The target was the 8-oxo-dGTP pyrophosphatase MutT (NUDIX family) of Rhodothalassium salexigens.

Target sequence: MSPSTASLLHSPGPFTPPLSIKSVLVSAGQVLVLRQPDGRWDLPGGRVEPNETPAAALARECWEETGLLVTAGPELILWPRVKPDGSRRQILTVIGQPRRPFALADLVLSDEHRDAHLLAPAAALTLDLRPDYARAIAAVMRRLVAADGSAAAQ

Starting minibinder sequence: MTIVNTHPDEDNPDNWVKATITAISDTTLEIVLDGRYDDDPIETEVFTLDPLTGKMTYRKVDQ

Backbone model:
Amino acid sequence: MSPSTASLLHSPGPFTPPLSIKSVLVSAGQVLVLRQPDGRWDLPGGRVEPNETPAAALARECWEETGLLVTAGPELILWPRVKPDGSRRQILTVIGQPRRPFALADLVLSDEHRDAHLLAPAAALTLDLRPDYARAIAAVMRRLVAADGSAAAQ
Amino acid sequence: MTIVNTHPDEDNPDNWVKATITAISDTTLEIVLDGRYDDDPIETEVFTLDPLTGKMTYRKVDQ
């Protein structure tokens, strides 16, 4: 069996190790990034609750954090974490699919983040991001190249 | 002009992603991504970007 891109999105928890889901959201070719109060850069999303699917968690977290209505799209990367105390976590990063086009002015940020930015993917890669988020952004860049080449192939 | 940015995993410093962004001409940025995940190097990926048009290309680099 090949489980690599099998849909985790609709399997209810609990997950072992505990799972967080994060999304790369794109508006006009730019990636939405959020800044935590301590200055670290983040993607919209959060922890999957018990008896919640990752898809439901992403929709809930994106609404809470940004006021955007977002569904989970293709999975990009699943990244394990082993924290200093030995406990384990995992992060699933997906393409986020906003229900409508959005701009920064449409966001209503929660207290969890101090500000938000839309950045070209190459500019986002200059930020202090987790490696899994940087890899997810690169995967989005590959998809953008492929989509442009597909349009040109006619 | 070259920007190098490494994205380390603070929980596991053997895992990292590095982005190297070089202005190779007035109309072209080169973006090289490499890294390490678990015990395996991540395949090196190269994008070019025209910053005026936003047009990109992509290729993998075999080692």

All structures were generated by a model, and all effects on binding were predicted from them rather than measured.

## Trial 1: A23L+G35M+Y37R

A23L+G35M+Y37R ranked far higher than the starting design and became the template. In the binder's third strand, Y37 had rested against target W79 and P80; arginine kept the W79 contact and added a hydrogen bond to the backbone of L78. Nearby, M35 supplied a side chain where glycine had none and lay against target R135, which exchanged its contact with binder I42 for a salt bridge to binder E43. L23, in the second strand, made no lasting contact. The gain therefore probably arose at position 35, 37 or both.

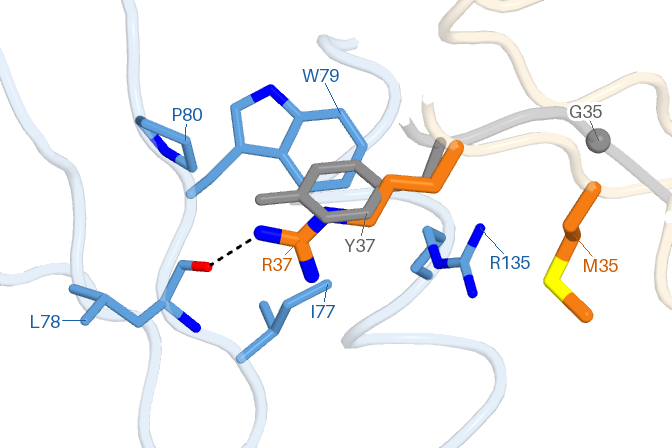
Y37R and G35M beside target L78, W79 and R135, with old side chains in gray, new ones in orange and target residues in blue. Only one of the repeated predictions is pictured each time, with dashes for its possible hydrogen bonds; a bond that most other predictions lack is treated as absent in the text.

## Trial 2: D9I+E45K+Y58H

Predicted binding was far weaker with D9I+E45K+Y58H, and the variant could not be placed reliably. In the template, loop residue D9 hydrogen-bonded to target W79, E45 in the fourth strand formed a salt bridge with target R142, and Y58 in the fifth lay against R142 and V145. Isoleucine lacks a polar side chain and lysine would face a like charge, so either could have contributed.

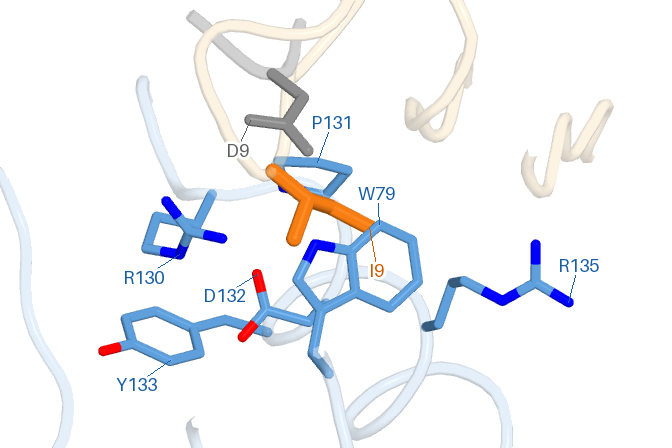
D9I near target W79, R130 and P131, with the variant superimposed on the template's pose.

## Trial 3: R37S+E45L+F47N

The calculation strongly disfavored R37S+E45L+F47N and gave it no dependable binding mode. Serine was probably too short to reach target L78 as R37 had, and leucine could not replace the salt bridge to R142. Asparagine also put a small polar group where F47, in the fourth strand, had covered target M141, R142 and V145.

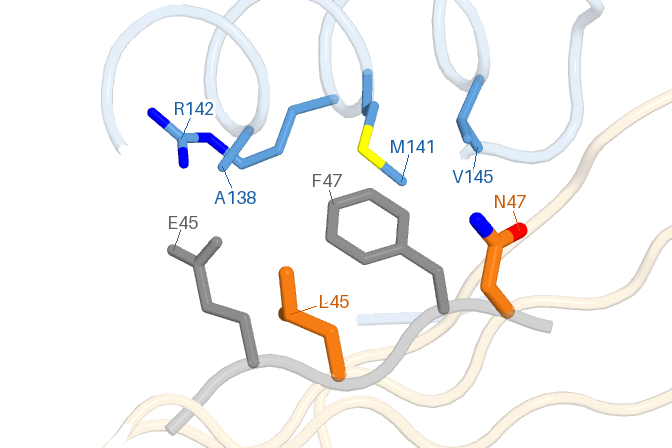
F47N and E45L overlaid on the template's pose, facing target M141, R142 and V145.

## Trial 4: D11R+R37N+E43S

D11R+R37N+E43S came out far behind the template in the prediction. Reversing the charge at loop position 11 replaced a salt bridge to target R81 with packing and a backbone hydrogen bond at P84. N37 only grazed target W79 and R135, without bonding to L78, and S43 lost the salt bridge to R135. The new contacts apparently did not repay these losses.

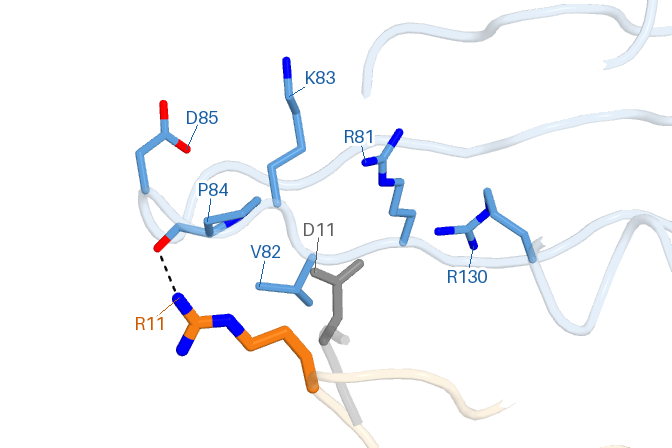
D11R alongside target R81, V82 and P84.

## Trial 5: N15D+I21L+F47I

N15D+I21L+F47I ranked far lower than the template. In the second strand, D15 still met target W79, and L21 sat more closely against A122 and T126 than isoleucine had. I47, however, reached only target M141, giving up R142 and V145, while binder L33 lost target L125. Thinner hydrophobic packing was a plausible cause, although the new charge at position 15 could also have mattered.

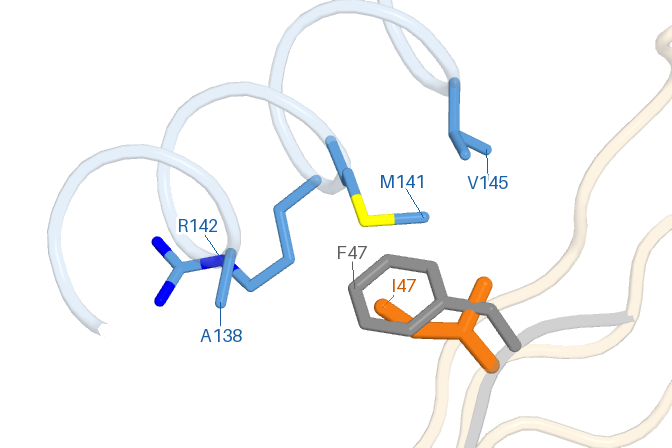
F47I opposite target M141, R142 and V145.

## Trial 6: H7Q+D11H+E43D

With H7Q+D11H+E43D, predicted binding was weaker. H7, in the first strand, had hydrogen-bonded to the backbone of target L125, L127 and L129 while fitting against L125, L129, P131 and A134. Glutamine kept the bonds to L125 and L127 but little of the packing. H11 touched target P84 instead of pairing with R81, and the shorter D43 scarcely reached R135, suggesting that length mattered there as well as charge.

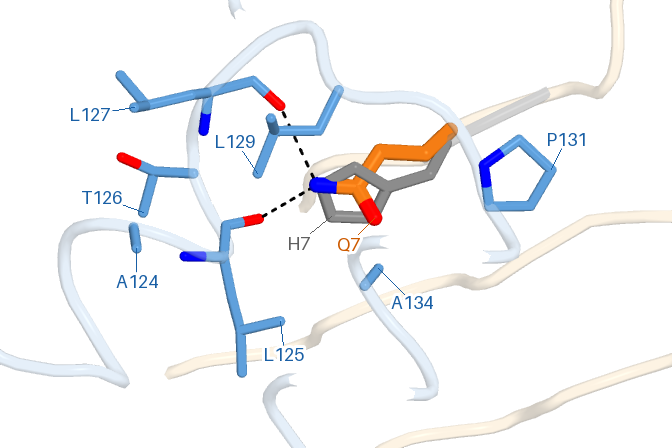
H7Q among target L125, L127, L129 and P131.

## Trial 7: R37W+R59E

R37W+R59E was strongly disfavored by the calculation. Like the original tyrosine, W37 lay against target W79 and P80 without bonding to the L78 backbone. Position 59, in the fifth strand, had no stable contact before or after. Loss of R37 was the more direct explanation, though the charge reversal at 59 could have acted indirectly.

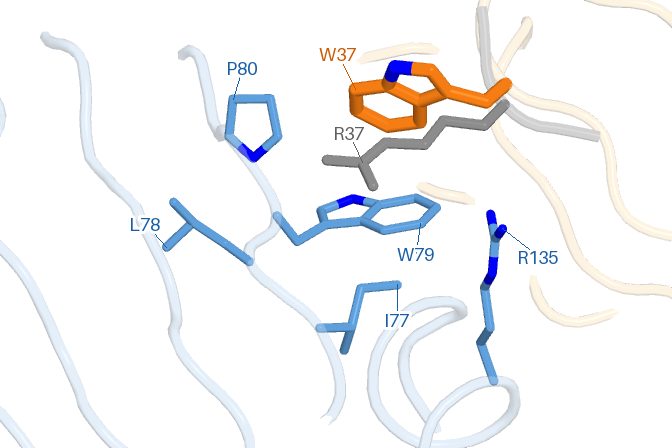
R37W next to target L78, W79 and P80.

## Trial 8: I31Y+R37F

The prediction put I31Y+R37F far behind the template. In the third strand, Y31 touched target A122 just as isoleucine had, gaining no partner for its bulk. F37 met target W79 and P80 but lost the bond to L78, and binder H7 no longer packed against target L129. Again, an aromatic ring seemed a poor replacement for arginine's long, hydrogen-donating side chain.

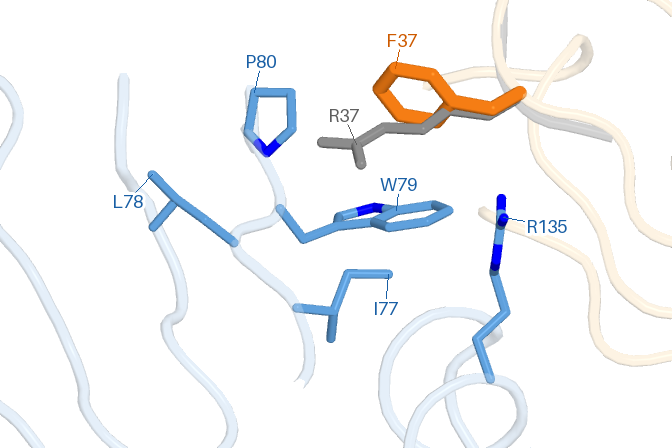
R37F with target L78, W79 and P80.

## Trial 9: R36I+R59K

R36I+R59K ranked far lower. R36, in the third strand, had only brushed target R135, and neither I36 nor either residue at position 59 made a persistent contact. Binder D9 even gained a salt bridge to target R130. The contacts did not explain this result.

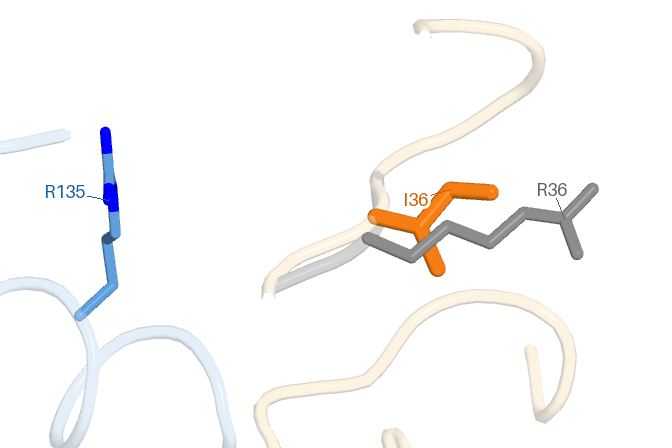
R36I near target R135.

## Trial 10: F47M+M56W

Predicted binding became much weaker with F47M+M56W. M47 contacted target A138 and M141 but not R142 or V145. In the fifth strand, W56 kept target M141 and, despite its size, lost V145. Binder V17 and L33 also lost contact with target A134 and L125, respectively. This helical surface appeared to need a particular shape as well as hydrophobicity.

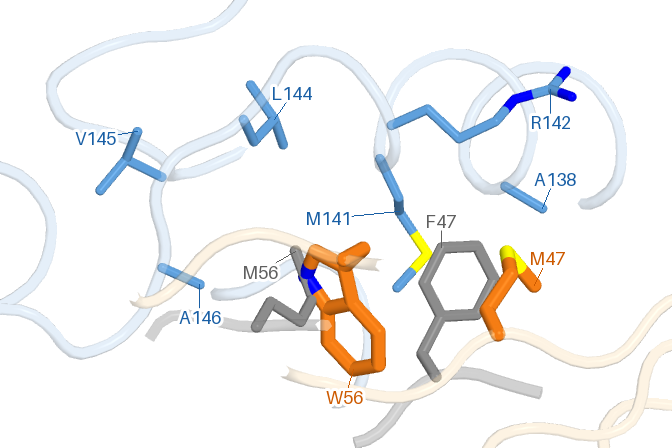
F47M and M56W against target A138, M141 and V145.

## Trial 11: N5D+I31R+L33M

N5D+I31R+L33M came out far behind in the prediction, and its position on the target was uncertain. In the template's first strand, N5 hydrogen-bonded to the backbone of target L125, T126 and L127; aspartate lacks the amide that can donate such bonds. R31 would also bring charge toward target A122, and M33 might disturb leucine's fit against target L125 and A138.

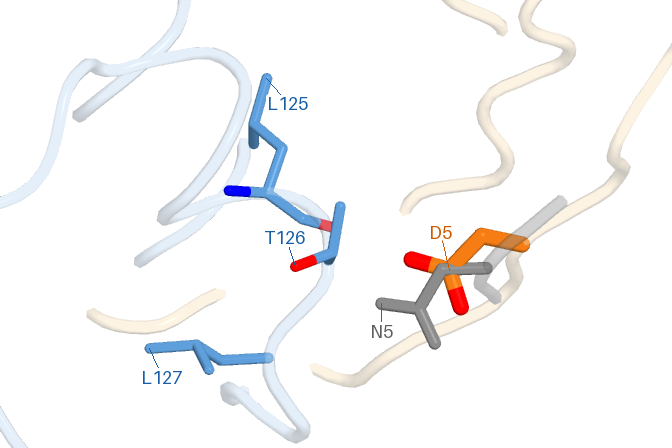
N5D by target L125, T126 and L127, with the variant set onto the template's pose.

## Trial 12: H7Q+L33I+M35I

The calculation strongly disfavored H7Q+L33I+M35I. Of histidine's contacts, Q7 retained only the backbone bond to target L127 and packing against L129. Both isoleucines kept their predecessors' partners, target L125 and A138 for position 33 and R135 for position 35, but binder R37 now lay close to the like charge of R135. That repulsion may have compounded the losses at position 7.

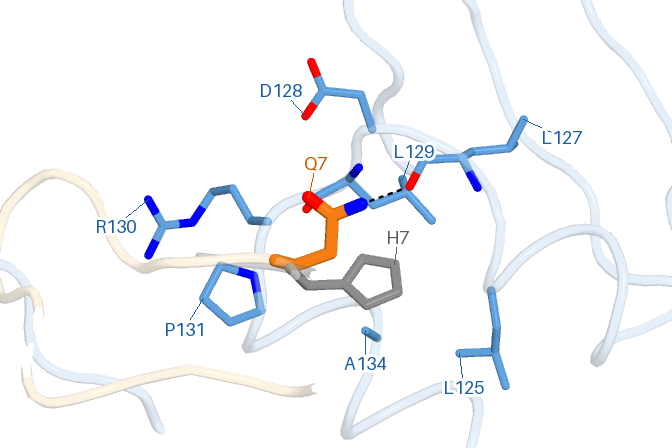
H7Q beside target L125, L127, L129 and A134.

## Trial 13: L33Y+E43L+F47Y

L33Y+E43L+F47Y ranked far lower and yielded no trustworthy model of the complex. Y33 may have been too large for leucine's place against target L125 and A138, while Y47 would add a hydroxyl near the nonpolar M141 and V145. L43 could not form the salt bridge to target R135. These effects could not be separated.

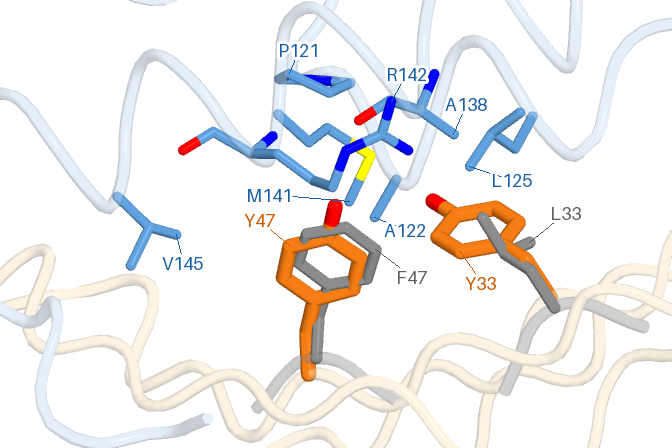
F47Y and L33Y superimposed on the template's pose, near target L125, A138, M141 and V145.

## Trial 14: N15Q+R37M+Y58F

Predicted binding was weaker for N15Q+R37M+Y58F. Q15 still met target W79, and F58 retained tyrosine's contacts with R142 and V145. M37 preserved the packing against target W79 but could not hydrogen-bond to L78. This suggested, without isolating the effect, that arginine's polar tip contributed beyond its aliphatic stem.

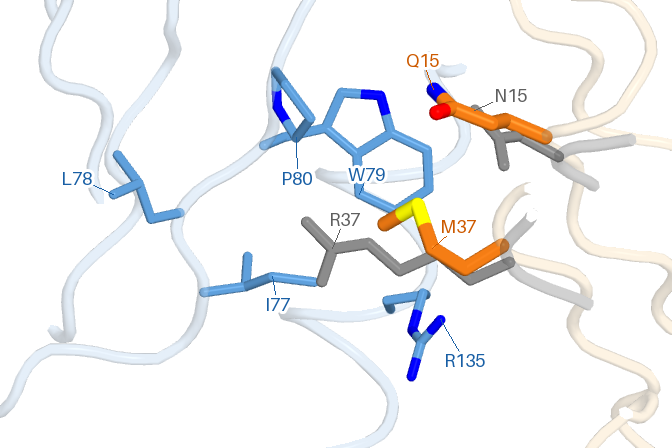
R37M and N15Q around target L78 and W79.

## Trial 15: D9Y+E45L

D9Y+E45L fell far behind the template in the prediction. Y9 gave up aspartate's hydrogen bond to target W79 but spread across W79, R81, R130 and P131 and bonded to the backbone of P80 and R81. Meanwhile, binder D11 lost its salt bridge to R81, and L45 touched target R142 without pairing with its charge. The added packing seemingly could not compensate for losing acidic partners on this basic surface.

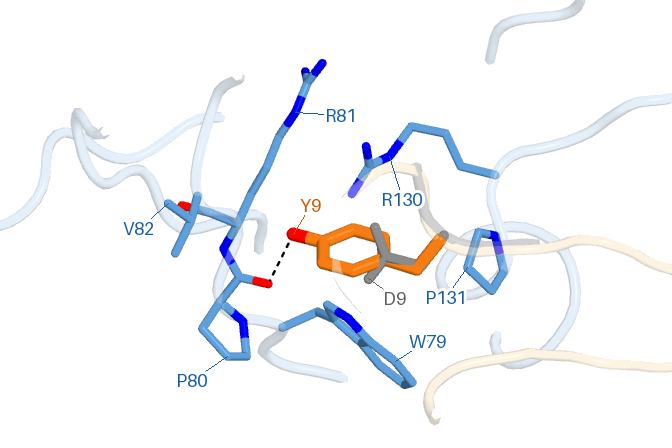
D9Y amid target W79, P80, R81 and R130.

## Trial 16: H7F+I31Y

H7F+I31Y was heavily disfavored by the calculation. F7 reproduced histidine's packing against target L125, L129, P131 and A134 but, lacking ring nitrogens, made none of its backbone hydrogen bonds. Binder N5 also lost its bond to target L127. Filling this site was probably not enough, although Y31, which again met only target A122, may have shared responsibility.

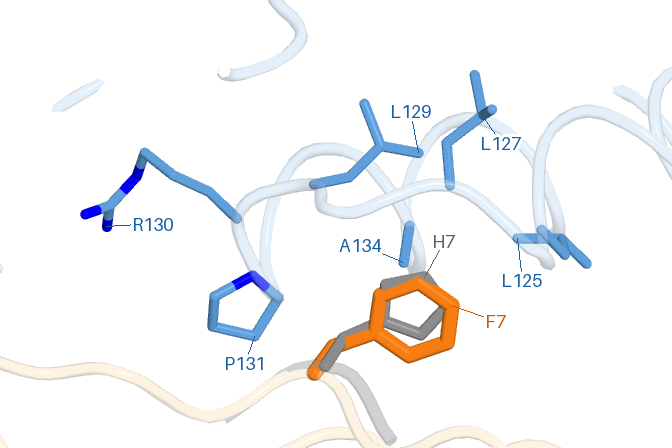
H7F surrounded by target L125, L129, P131 and A134.

## Trial 17: P8K+I21L

P8K+I21L ranked higher, and both substitutions were carried into the template. L21 settled against target A122, whereas isoleucine had only skimmed A122 and T126. In the first strand, P8 had lightly touched target P131, and K8 was similarly marginal at L129 and P131. Closer packing at 21 or a freer backbone at 8 could have helped. Any benefit of I21L had been outweighed by its companions in trial 5.

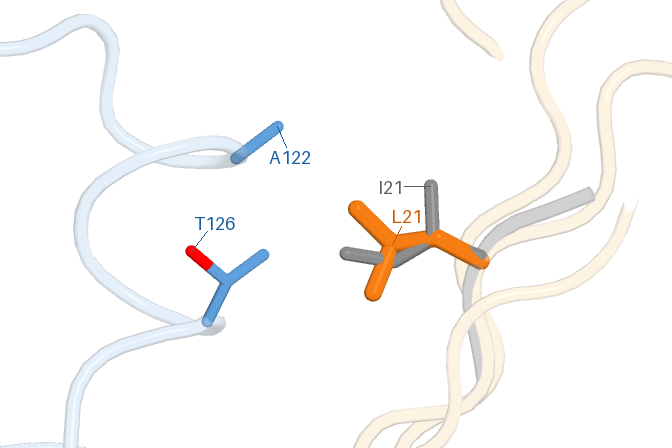
I21L facing target A122 and T126.

## Trial 18: A19D+R37E+F47I

Relative to the new template, A19D+R37E+F47I had far weaker predicted binding, and no reliable placement emerged. D19, in the second strand, would put a charge where alanine had grazed the hydrophobic target L125. Glutamate could not donate arginine's hydrogen bond to target L78, and I47 had already covered less of the target helix in trial 5.

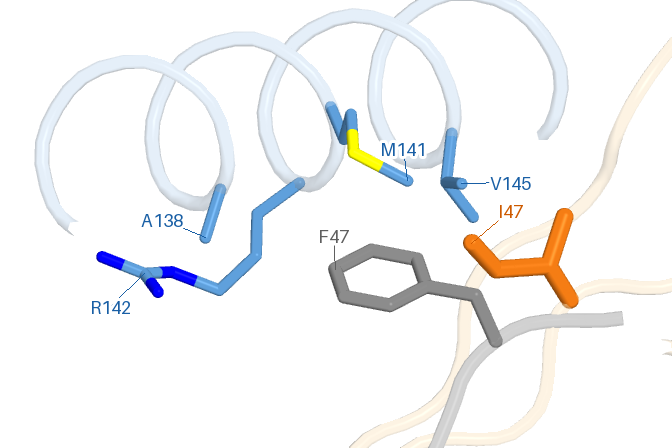
F47I near target M141, R142 and V145, with the variant overlaid on the template's pose.

## Trial 19: E45R+Y58K

E45R+Y58K ranked far lower than the template. R45 replaced the salt bridge to target R142 with a close approach of like charges, and K58 abandoned tyrosine's contacts with R142 and V145. Binder E10 also lost a salt bridge to target R81. Repulsion and lost packing probably acted together.

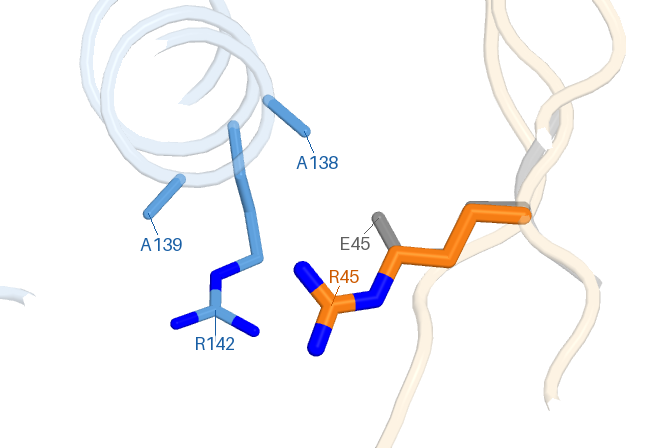
E45R opposite target A138, A139 and R142.

## The resulting design

The best design overall came from trial 17. It carried P8K+I21L+A23L+G35M+Y37R and ranked far higher than the starting design, with a confidently predicted interface.

Final sequence: MTIVNTHKDEDNPDNWVKATLTLISDTTLEIVLDMRRDDDPIETEVFTLDPLTGKMTYRKVDQ

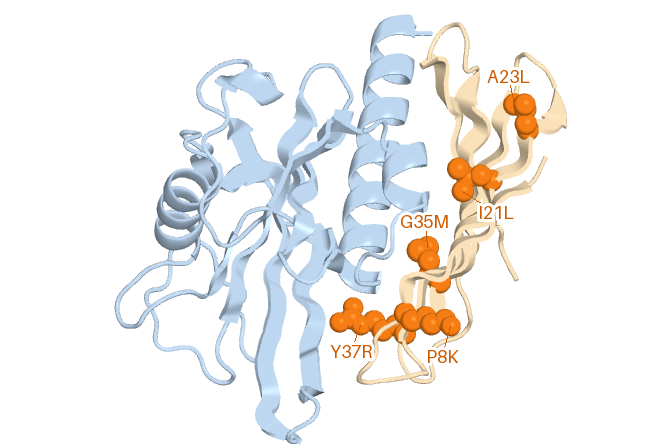
The whole final complex, with the target in pale blue, the binder in pale orange and side chains that differ from the start as orange spheres.

## What the target favored

Because substitutions were always made together, preferences at single positions remained inferences. The predictions favored side chains that hydrogen-bonded to the target backbone while also packing: binder N5 and H7 along target L125 to L129, and binder R37 at target L78 and W79. Every variant that replaced one of these ranked lower, even when the packing survived.

Against the target's helices, the calculation favored closely fitting hydrophobic residues. Binder L21 and I31 met A122, V17 met P131 and A134, L33 spanned L125 and A138, and M35 lay along R135. Binder F47, M56 and Y58 together covered target M141, R142 and V145. The target's arginines were best matched by acids, with binder E10 at R40 and R81, D11 at R81, E43 at R135 and E45 at R142.

The predictions argued against neutral or positive residues at binder positions 11, 43 and 45, bulky aromatics at 31, 33, 37 and 56, and smaller or more polar replacements for F47. Added contacts were not favored when they came at the cost of these salt bridges or backbone hydrogen bonds.